Designing a minibinder for a Streptomyces MmyB-like protein

An arginine near the start of the target chain sits beside a patch of strands bearing small and nonpolar side chains. The target is the MmyB-like transcription regulator ligand binding domain-containing protein from Streptomyces sp. MUSC 14.

Target sequence: MRMAPSANSRYDVLAWNRPYRLMWPRFIERGELNLLCEVFLVPPCCNTMENRDTELPALVATFRAAYARHLKEPAWTGLVRRLSAASPEFAALWAAQDVALPVTREFRTYGNPAVGQVVYRCTTLAVTATPETCINVYTPADDVSRERVAWLLAHPGEIPAPAHTR

Starting 81-residue binder: MSVKEEFEKEIEKTPKEKLNKLFEKFEDYFDMGEGLEEFFKKLTKEEKKEILEQLFDVIVDDLGIDPEELRKKSEDFLKSL

In silico complex, binder last:
């Protein structure tokens, strides 16, 4: 089982498949559909990214590289303003002014309330002619993650409430 | 010519409507069900080609599918349309 969301360089999720919806049902339900807002503004009990110390600085640096191409666009400046005002963590990383190129293959670890920890190999499928849009493919990186993701597919009605509401 | 290059040549000569169907077939490797077909349909043929060529690599490299098997199945499927 593999997940394949499409996203743009502002980290808006534009489309997704069934495994993606089953892995992150609350992200879909919230409807914001922006990965920066998800990782910086969602409370820790609902925040699924587990390797934040390495992932968040890289994420902000990659976003800053894209932001440089969109400096006067209200959707971009508004997003930065909102994140900076609402998240001291984002504000600190943004103030560091780091810039990085996107990584096309990486490993990420996420928590899921139904199955626990899942490790994904992440591959970004880019369109050379229109680089502002991509498809991100997440494949389970080991046998345990593969079994946990297979369980989610087989039990679509058993997605538990967030920990803070159980 | 490599297996991947043979696949790329097949995709290049394939009409965009048939590429939509091939994408649906590649989605079977990812258990997609729904969600991405309408996104893919809106892509230009060049964009569809680039996505399918990269998906070929993911299916081979990350899922361990034999590249000649994938190429052959893709060719046979396209011919059946």
């Amino acid at each position: 089982m593999r997940m394949a969301p499409s996203a743009n360089s502002r980290y808006d999720v534009l489309a997704w498949n069934r495994p993606y919806r089953l892995m992150w049902p609350r992200f879909i339900e919230r409807g914001e559909l922006n990965l920066l807002c998800e990782v910086f503004l969602v409370p820790p009990c609902c925040n699924t990214m587990e390797n934040r110390d390495t992932e968040l600085p890289a994420l902000v640096a990659t976003f800053r590289a894209a932001y440089a191409r969109h400096l006067k666009e209200p959707a971009w400046t508004g997003l930065v303003r909102r994140l900076s005002a609402a998240s001291p963590e984002f504000a600190a990383l943004w103030a560091a002014q780091d810039v990085a190129l996107p990584v096309t293959r990486e490993f990420r670890t996420y928590g899921n309330p139904a199955v626990g920890q899942v490790v994904y190999r992440c591959t970004t499928l880019a369109v050379t002619a229109t680089p502002e849009t991509c498809i991100n493919v997440y494949t389970p990186a080991d046998d345990v993650s593969r079994e946990r993701v297979a369980w989610l597919l087989a039990h679509p009605g058993e997605i538990p409430a967030p920990a803070h509401t159980r | 010519m490599s297996v991947k290059e043979e696949f790329e040549k097949e995709i290049e000569k394939t009409p965009k409507e048939k590429l939509n169907k091939l994408f649906e077939k590649f989605e079977d490797y990812f258990d997609m069900g729904e969600g991405l077909e309408e996104f893919f349909k809106k892509l230009t043929k060049e964009e569809k080609k680039e996505i399918l060529e990269q998906l070929f690599d993911v299916i081979v490299d990350d899922l361990g599918i034999d590249p000649e098997e994938l190429r052959k199945k893709s060719e046979d499927f396209l011919k059946s349309l």

All structures and effects described here are a model's predictions, plausible but never measured. Each variant is compared with the parent sequence, the best design so far. Edited residues belong to the binder, and the partners they touch belong to the target.

What happens with glutamate in place of Asp31 and leucine in place of Gln54? Asp31, in a loop, only grazes the target, while Gln54, on helix 4, lies against Leu125 and hydrogen-bonds to the Ala126 backbone.

Prediction: The variant is predicted to bind worse, with no reliable placement, so the parent stays. Leucine cannot make that hydrogen bond, which may contribute.

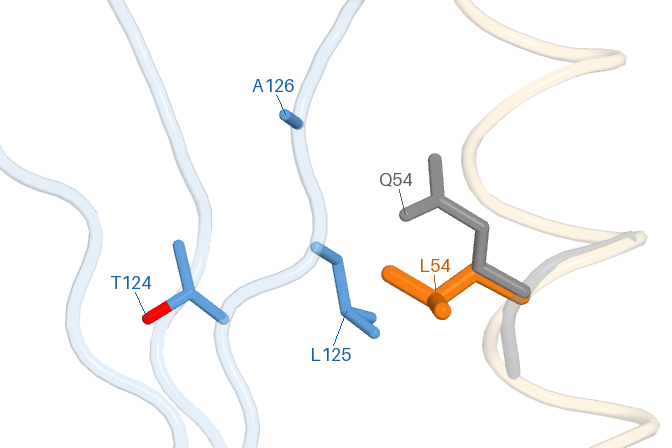
Leucine in place of Gln54 near target Leu125 and Ala126, overlaid on the parent's pose, with the old side chain gray, the new orange and target residues blue. Throughout, dashed lines are the polar contacts of just the one model drawn; only those that persist from model to model count as bonds in the text.

What about phenylalanine in place of Asp31 and arginine in place of Leu36? Asp31 makes little contact, and Leu36, on helix 3, rests on Ala4, Ala15 and Trp16.

Prediction: Binding is expected to be worse, and the edits are dropped. No dependable pose emerges, perhaps because a charge suits this nonpolar patch poorly.

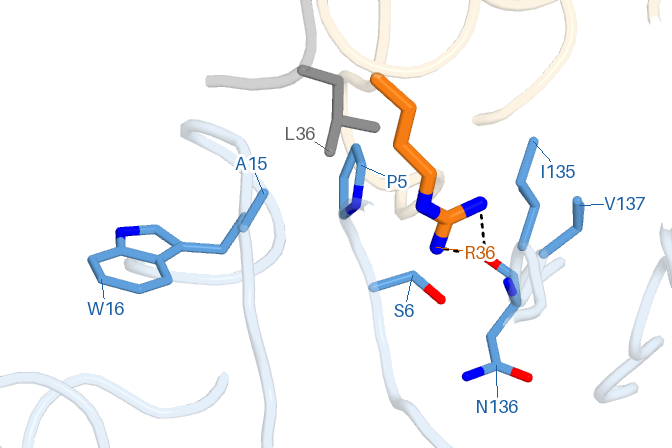
Arginine in place of Leu36, near target Ala15 and Trp16.

How does helix 4 take tryptophan in place of Glu50, alanine in place of Gln54 and histidine in place of Asp62? Glu50 and Gln54 hydrogen-bond to the backbone of Thr128 and Ala126 respectively, and Asp62 forms a salt bridge with Arg105.

Prediction: This variant is predicted to bind worse and is set aside. Its position is uncertain, possibly because several polar links are disturbed together.

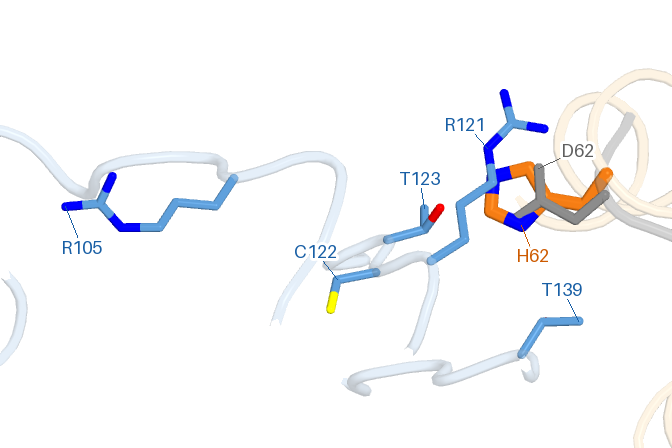
Histidine in place of Asp62, near target Arg105, Arg121 and Thr123.

What follows from isoleucine in place of Leu36, leucine in place of Phe39 and asparagine in place of Asp62? Leu36 meets Trp16, Asp62 pairs with Arg105, and Phe39, on helix 3, covers Ser6, Ala15, Thr133 and Ile135.

Prediction: Modelled binding is worse, with no settled pose, and the parent stays. Side-chain shape on helix 3 may matter as well as greasiness.

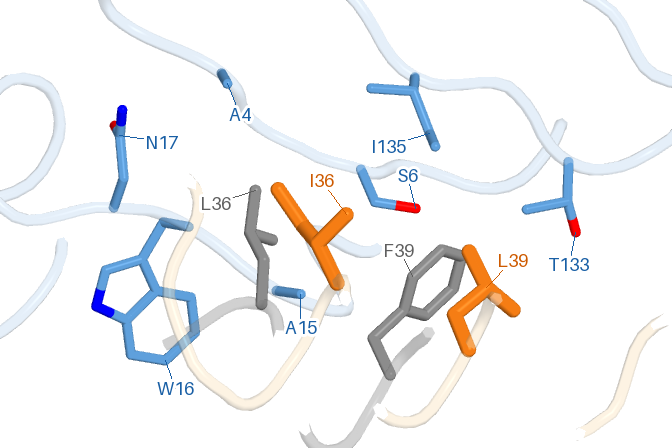
Leucine in place of Phe39 and isoleucine in place of Leu36, near target Ala15, Trp16 and Ile135.

What of methionine in place of Phe39, tryptophan in place of Val58 and methionine in place of Asp62? The old residues meet the Ile135 patch, Thr123 and Arg105 respectively.

Prediction: The variant is predicted to bind worse and is dropped. Without a reliable pose, lost aromatic packing and crowding by tryptophan are only possible causes.

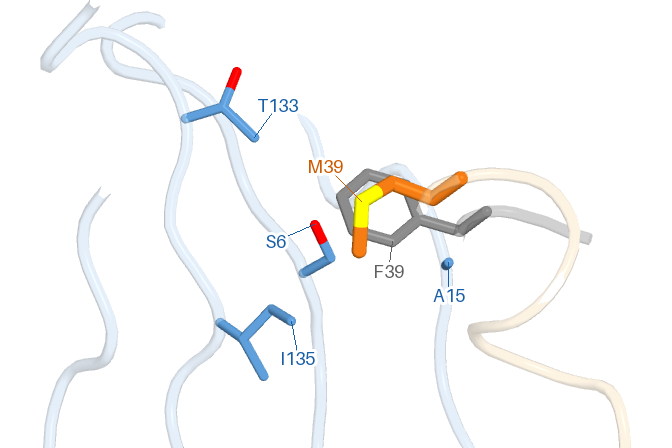
Methionine in place of Phe39, near target Ser6, Ala15 and Ile135.

What happens with leucine in place of Met32, methionine in place of Ile59 and glutamine in place of Asp62? Loop residue Met32 touches Asn17. On helix 4, Ile59 has no lasting partner and Asp62 pairs with Arg105.

Prediction: This variant is predicted to bind far better and becomes the parent sequence. Leu32 nestles against Arg2 and Val137, its backbone bonding to Asn17. Gln62 trades the salt bridge for contact with Arg121 and hydrogen bonds to Thr123 and Thr139. Binder Phe30 and Asp31 gain hydrogen bonds to the target's Met1–Arg2 segment. A better-seated loop and an amide suited to threonine hydroxyls may both help, though no edit is isolated.

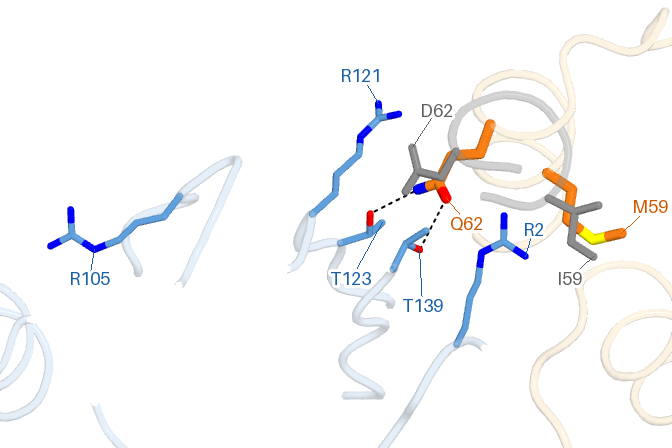
Glutamine in place of Asp62 and methionine in place of Ile59, with target Arg2, Arg121, Thr123 and Thr139.

What about proline in place of the binder's Met1 and alanine in place of Glu47? The first has no steady contact, while Glu47, on helix 4, touches Val127 and Ala129.

Prediction: Computed binding is about the same, so the parent stays. Ala47 only brushes the target, but binder Glu50 gains contacts with Val127 and Ala129, perhaps compensating.

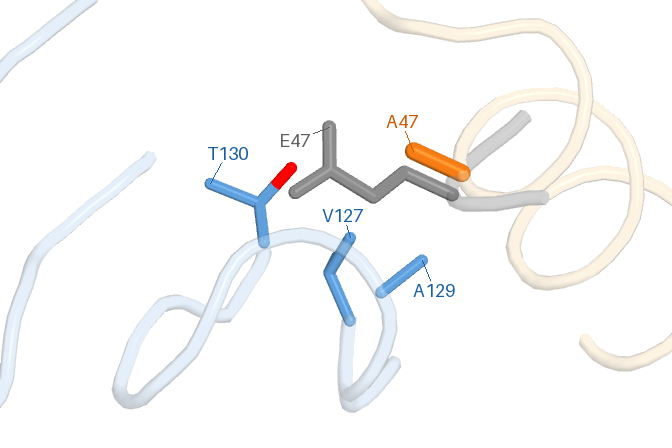
Alanine in place of Glu47, near target Val127 and Ala129.

What comes of aspartate in place of Leu32 and alanine in place of Val58? Leu32 lies against Arg2 and Val137, and Val58 against Thr123.

Prediction: The pair is predicted to bind worse and is dropped. Asp32 forms a salt bridge with Arg18, Ala58 merely grazes Leu125, and binder Phe30 and Asp31 lose hydrogen bonds to the target's first residues. The new charge pair apparently cannot repay those losses.

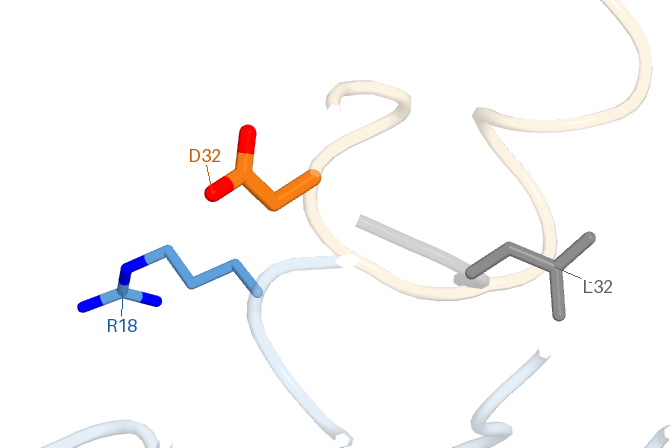
Aspartate in place of Leu32 beside target Arg18, with the parent overlaid on the new pose.

How do glycine in place of Asp31 and isoleucine in place of Phe39 fare? Asp31 now hydrogen-bonds to target Met1 and Arg2, and Phe39 still covers Ala15 and Ile135.

Prediction: Far worse binding is predicted, with no trustworthy pose, and the parent stays. Glycine may loosen the loop, and isoleucine may fill the ring's space poorly.

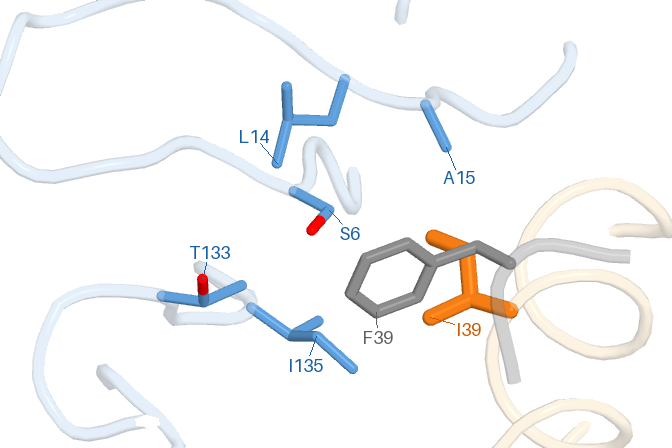
Isoleucine in place of Phe39, near target Leu14, Ala15 and Ile135.

What about tyrosine in place of Phe30 and isoleucine in place of Glu75? Phe30, on helix 2, meets Arg2 through packing and a backbone hydrogen bond. Glu75, on helix 5, has no steady partner.

Prediction: The variant is predicted to bind better, and both edits carry forward. Tyr30 keeps Arg2 and adds Val137, although binder Gln62 loses its bond to Thr139. The added packing may explain the gain, but Ile75 could act indirectly.

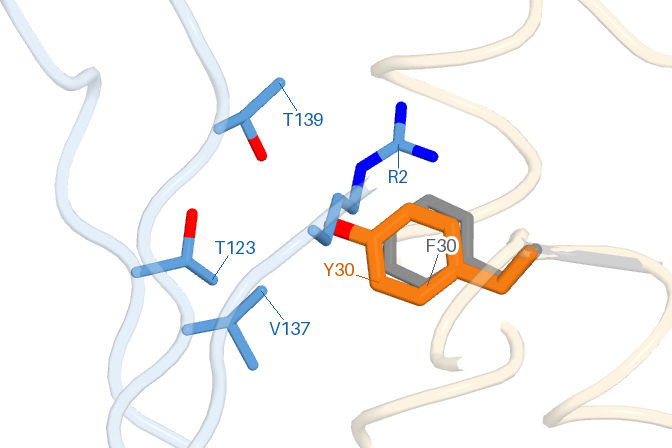
Tyrosine in place of Phe30, near target Arg2 and Val137.

What follows from methionine in place of Glu27 and leucine in place of Glu50? Glu27, on helix 2, makes no lasting contact, and Glu50 hydrogen-bonds to Thr128.

Prediction: Better binding is expected, making this the parent sequence. Leu50 lies against Ala126 and Thr128, binder Phe39 and Leu43 reach Val127, and Met27 finds no partner. Nonpolar packing around this target loop may outweigh the lost hydrogen bonds.

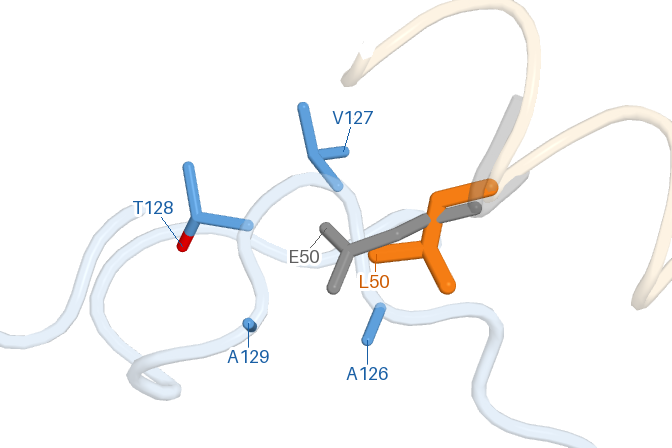
Leucine in place of Glu50, near target Ala126, Val127 and Thr128.

How does the binder's loop take phenylalanine in place of Asp31 and valine in place of Gly35? Asp31 holds target Met1 and Arg2, while Gly35 skims Trp16 and Asn17.

Prediction: The variant is predicted to bind far worse and is dropped. It has no reliable placement, perhaps because added bulk distorts the loop and aspartate's side-chain bond is gone.

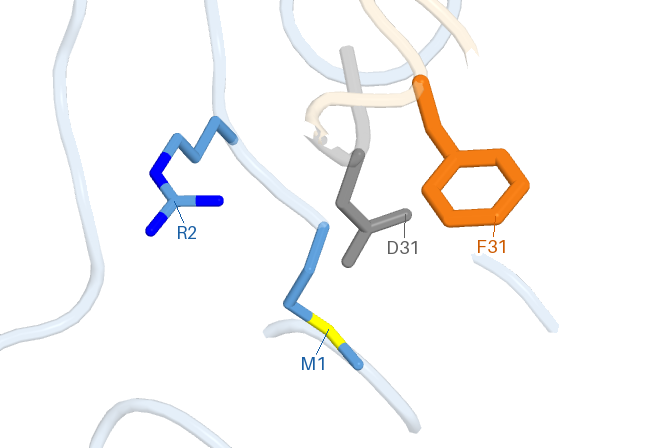
Phenylalanine in place of Asp31 near target Met1 and Arg2, overlaid on the parent's pose.

What of lysine in place of Glu34 and methionine in place of Leu43? Both sit in loops, with Glu34 bonding backbone to backbone with Arg18 and Leu43 touching Val127.

Prediction: Modelled binding is far worse, with no clear pose, and the parent stays. Lysine may be repelled by Arg18, or methionine may fit Val127 less well.

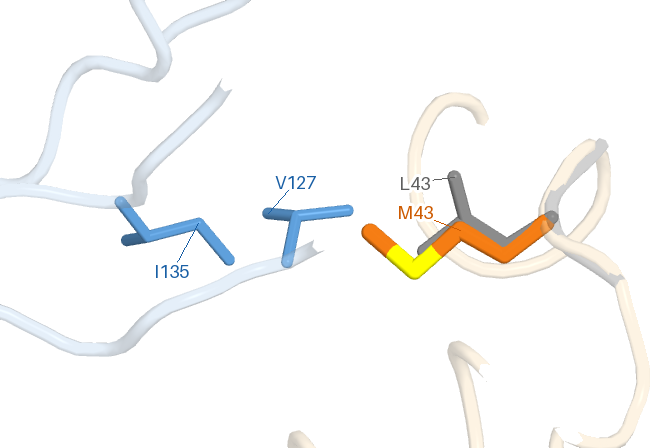
Methionine in place of Leu43 near target Val127 and Ile135, overlaid on the parent's pose.

What happens with tyrosine in place of both Leu36 and Gln54? Leu36 rests on Ala15 and Trp16, and Gln54 lies along Leu125 and bonds to Ala126.

Prediction: This variant is predicted to bind far worse and is set aside. No dependable pose appears, and the rings may be too large for these spaces.

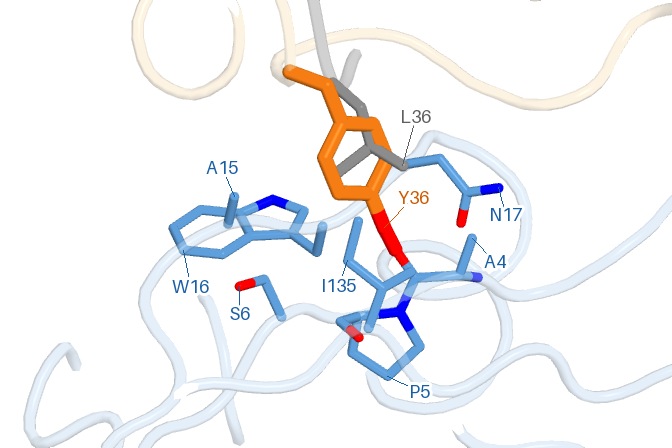
Tyrosine in place of Leu36, near target Ala15 and Trp16.

What about glutamate in place of both Leu50 and Gln54? Leu50 touches Ala126 and Thr128, and Gln54 bonds to the Ala126 backbone.

Prediction: Far worse binding is expected, so the parent stays. Glu54 keeps glutamine's contacts and Glu50 bonds to the Thr128 backbone, but binder Phe39 and Leu43 leave Val127, and Glu34 loses Arg18. Burying charges beside this largely nonpolar stretch is probably costly.

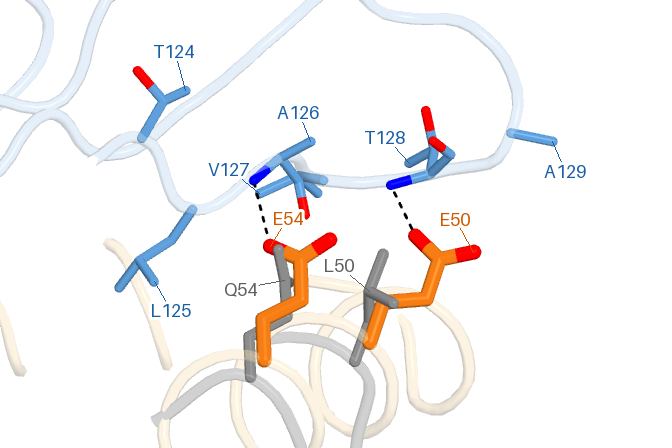
Glutamate in place of Leu50 and Gln54, near target Leu125, Ala126 and Thr128.

The best design carries Met27, Tyr30, Leu32, Leu50, Met59, Gln62 and Ile75, and is predicted to bind far better than the start.

Final sequence: MSVKEEFEKEIEKTPKEKLNKLFEKFMDYYDLGEGLEEFFKKLTKEEKKLILEQLFDVMVDQLGIDPEELRKKSIDFLKSL

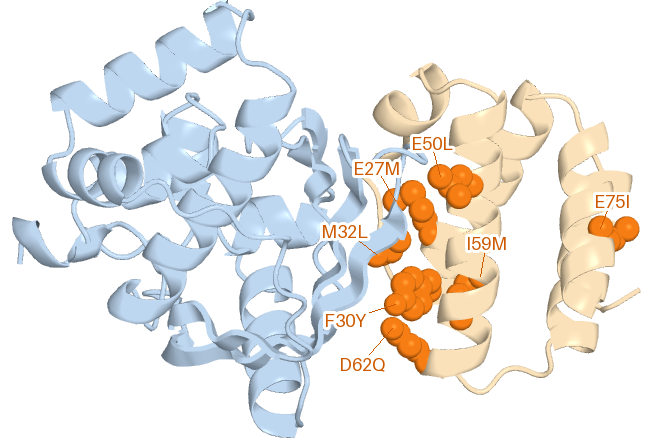
The final complex, with the target pale blue, the binder pale orange and side chains that differ from the start as orange spheres.

The predictions favor a binder that holds target Met1 and Arg2 with Tyr30, Asp31 and Leu32, while the backbone at 32 and 34 bonds to Asn17 and Arg18. They favor nonpolar Leu36, Phe39, Leu43 and Leu50 over the target surface spanning Ala15, Trp16, Ile135 and the Val127 loop, supported by binder Ile51, Leu55 and Val58. Neutral glutamines at 54 and 62 supply hydrogen bonds to target Ala126 and Thr123. Although edits always come in groups, leaving individual effects uncertain, the predictions argue against charge at 32, 36, 50 or 54, large rings at 31, 36, 54 or 58, and giving up the ring at 39.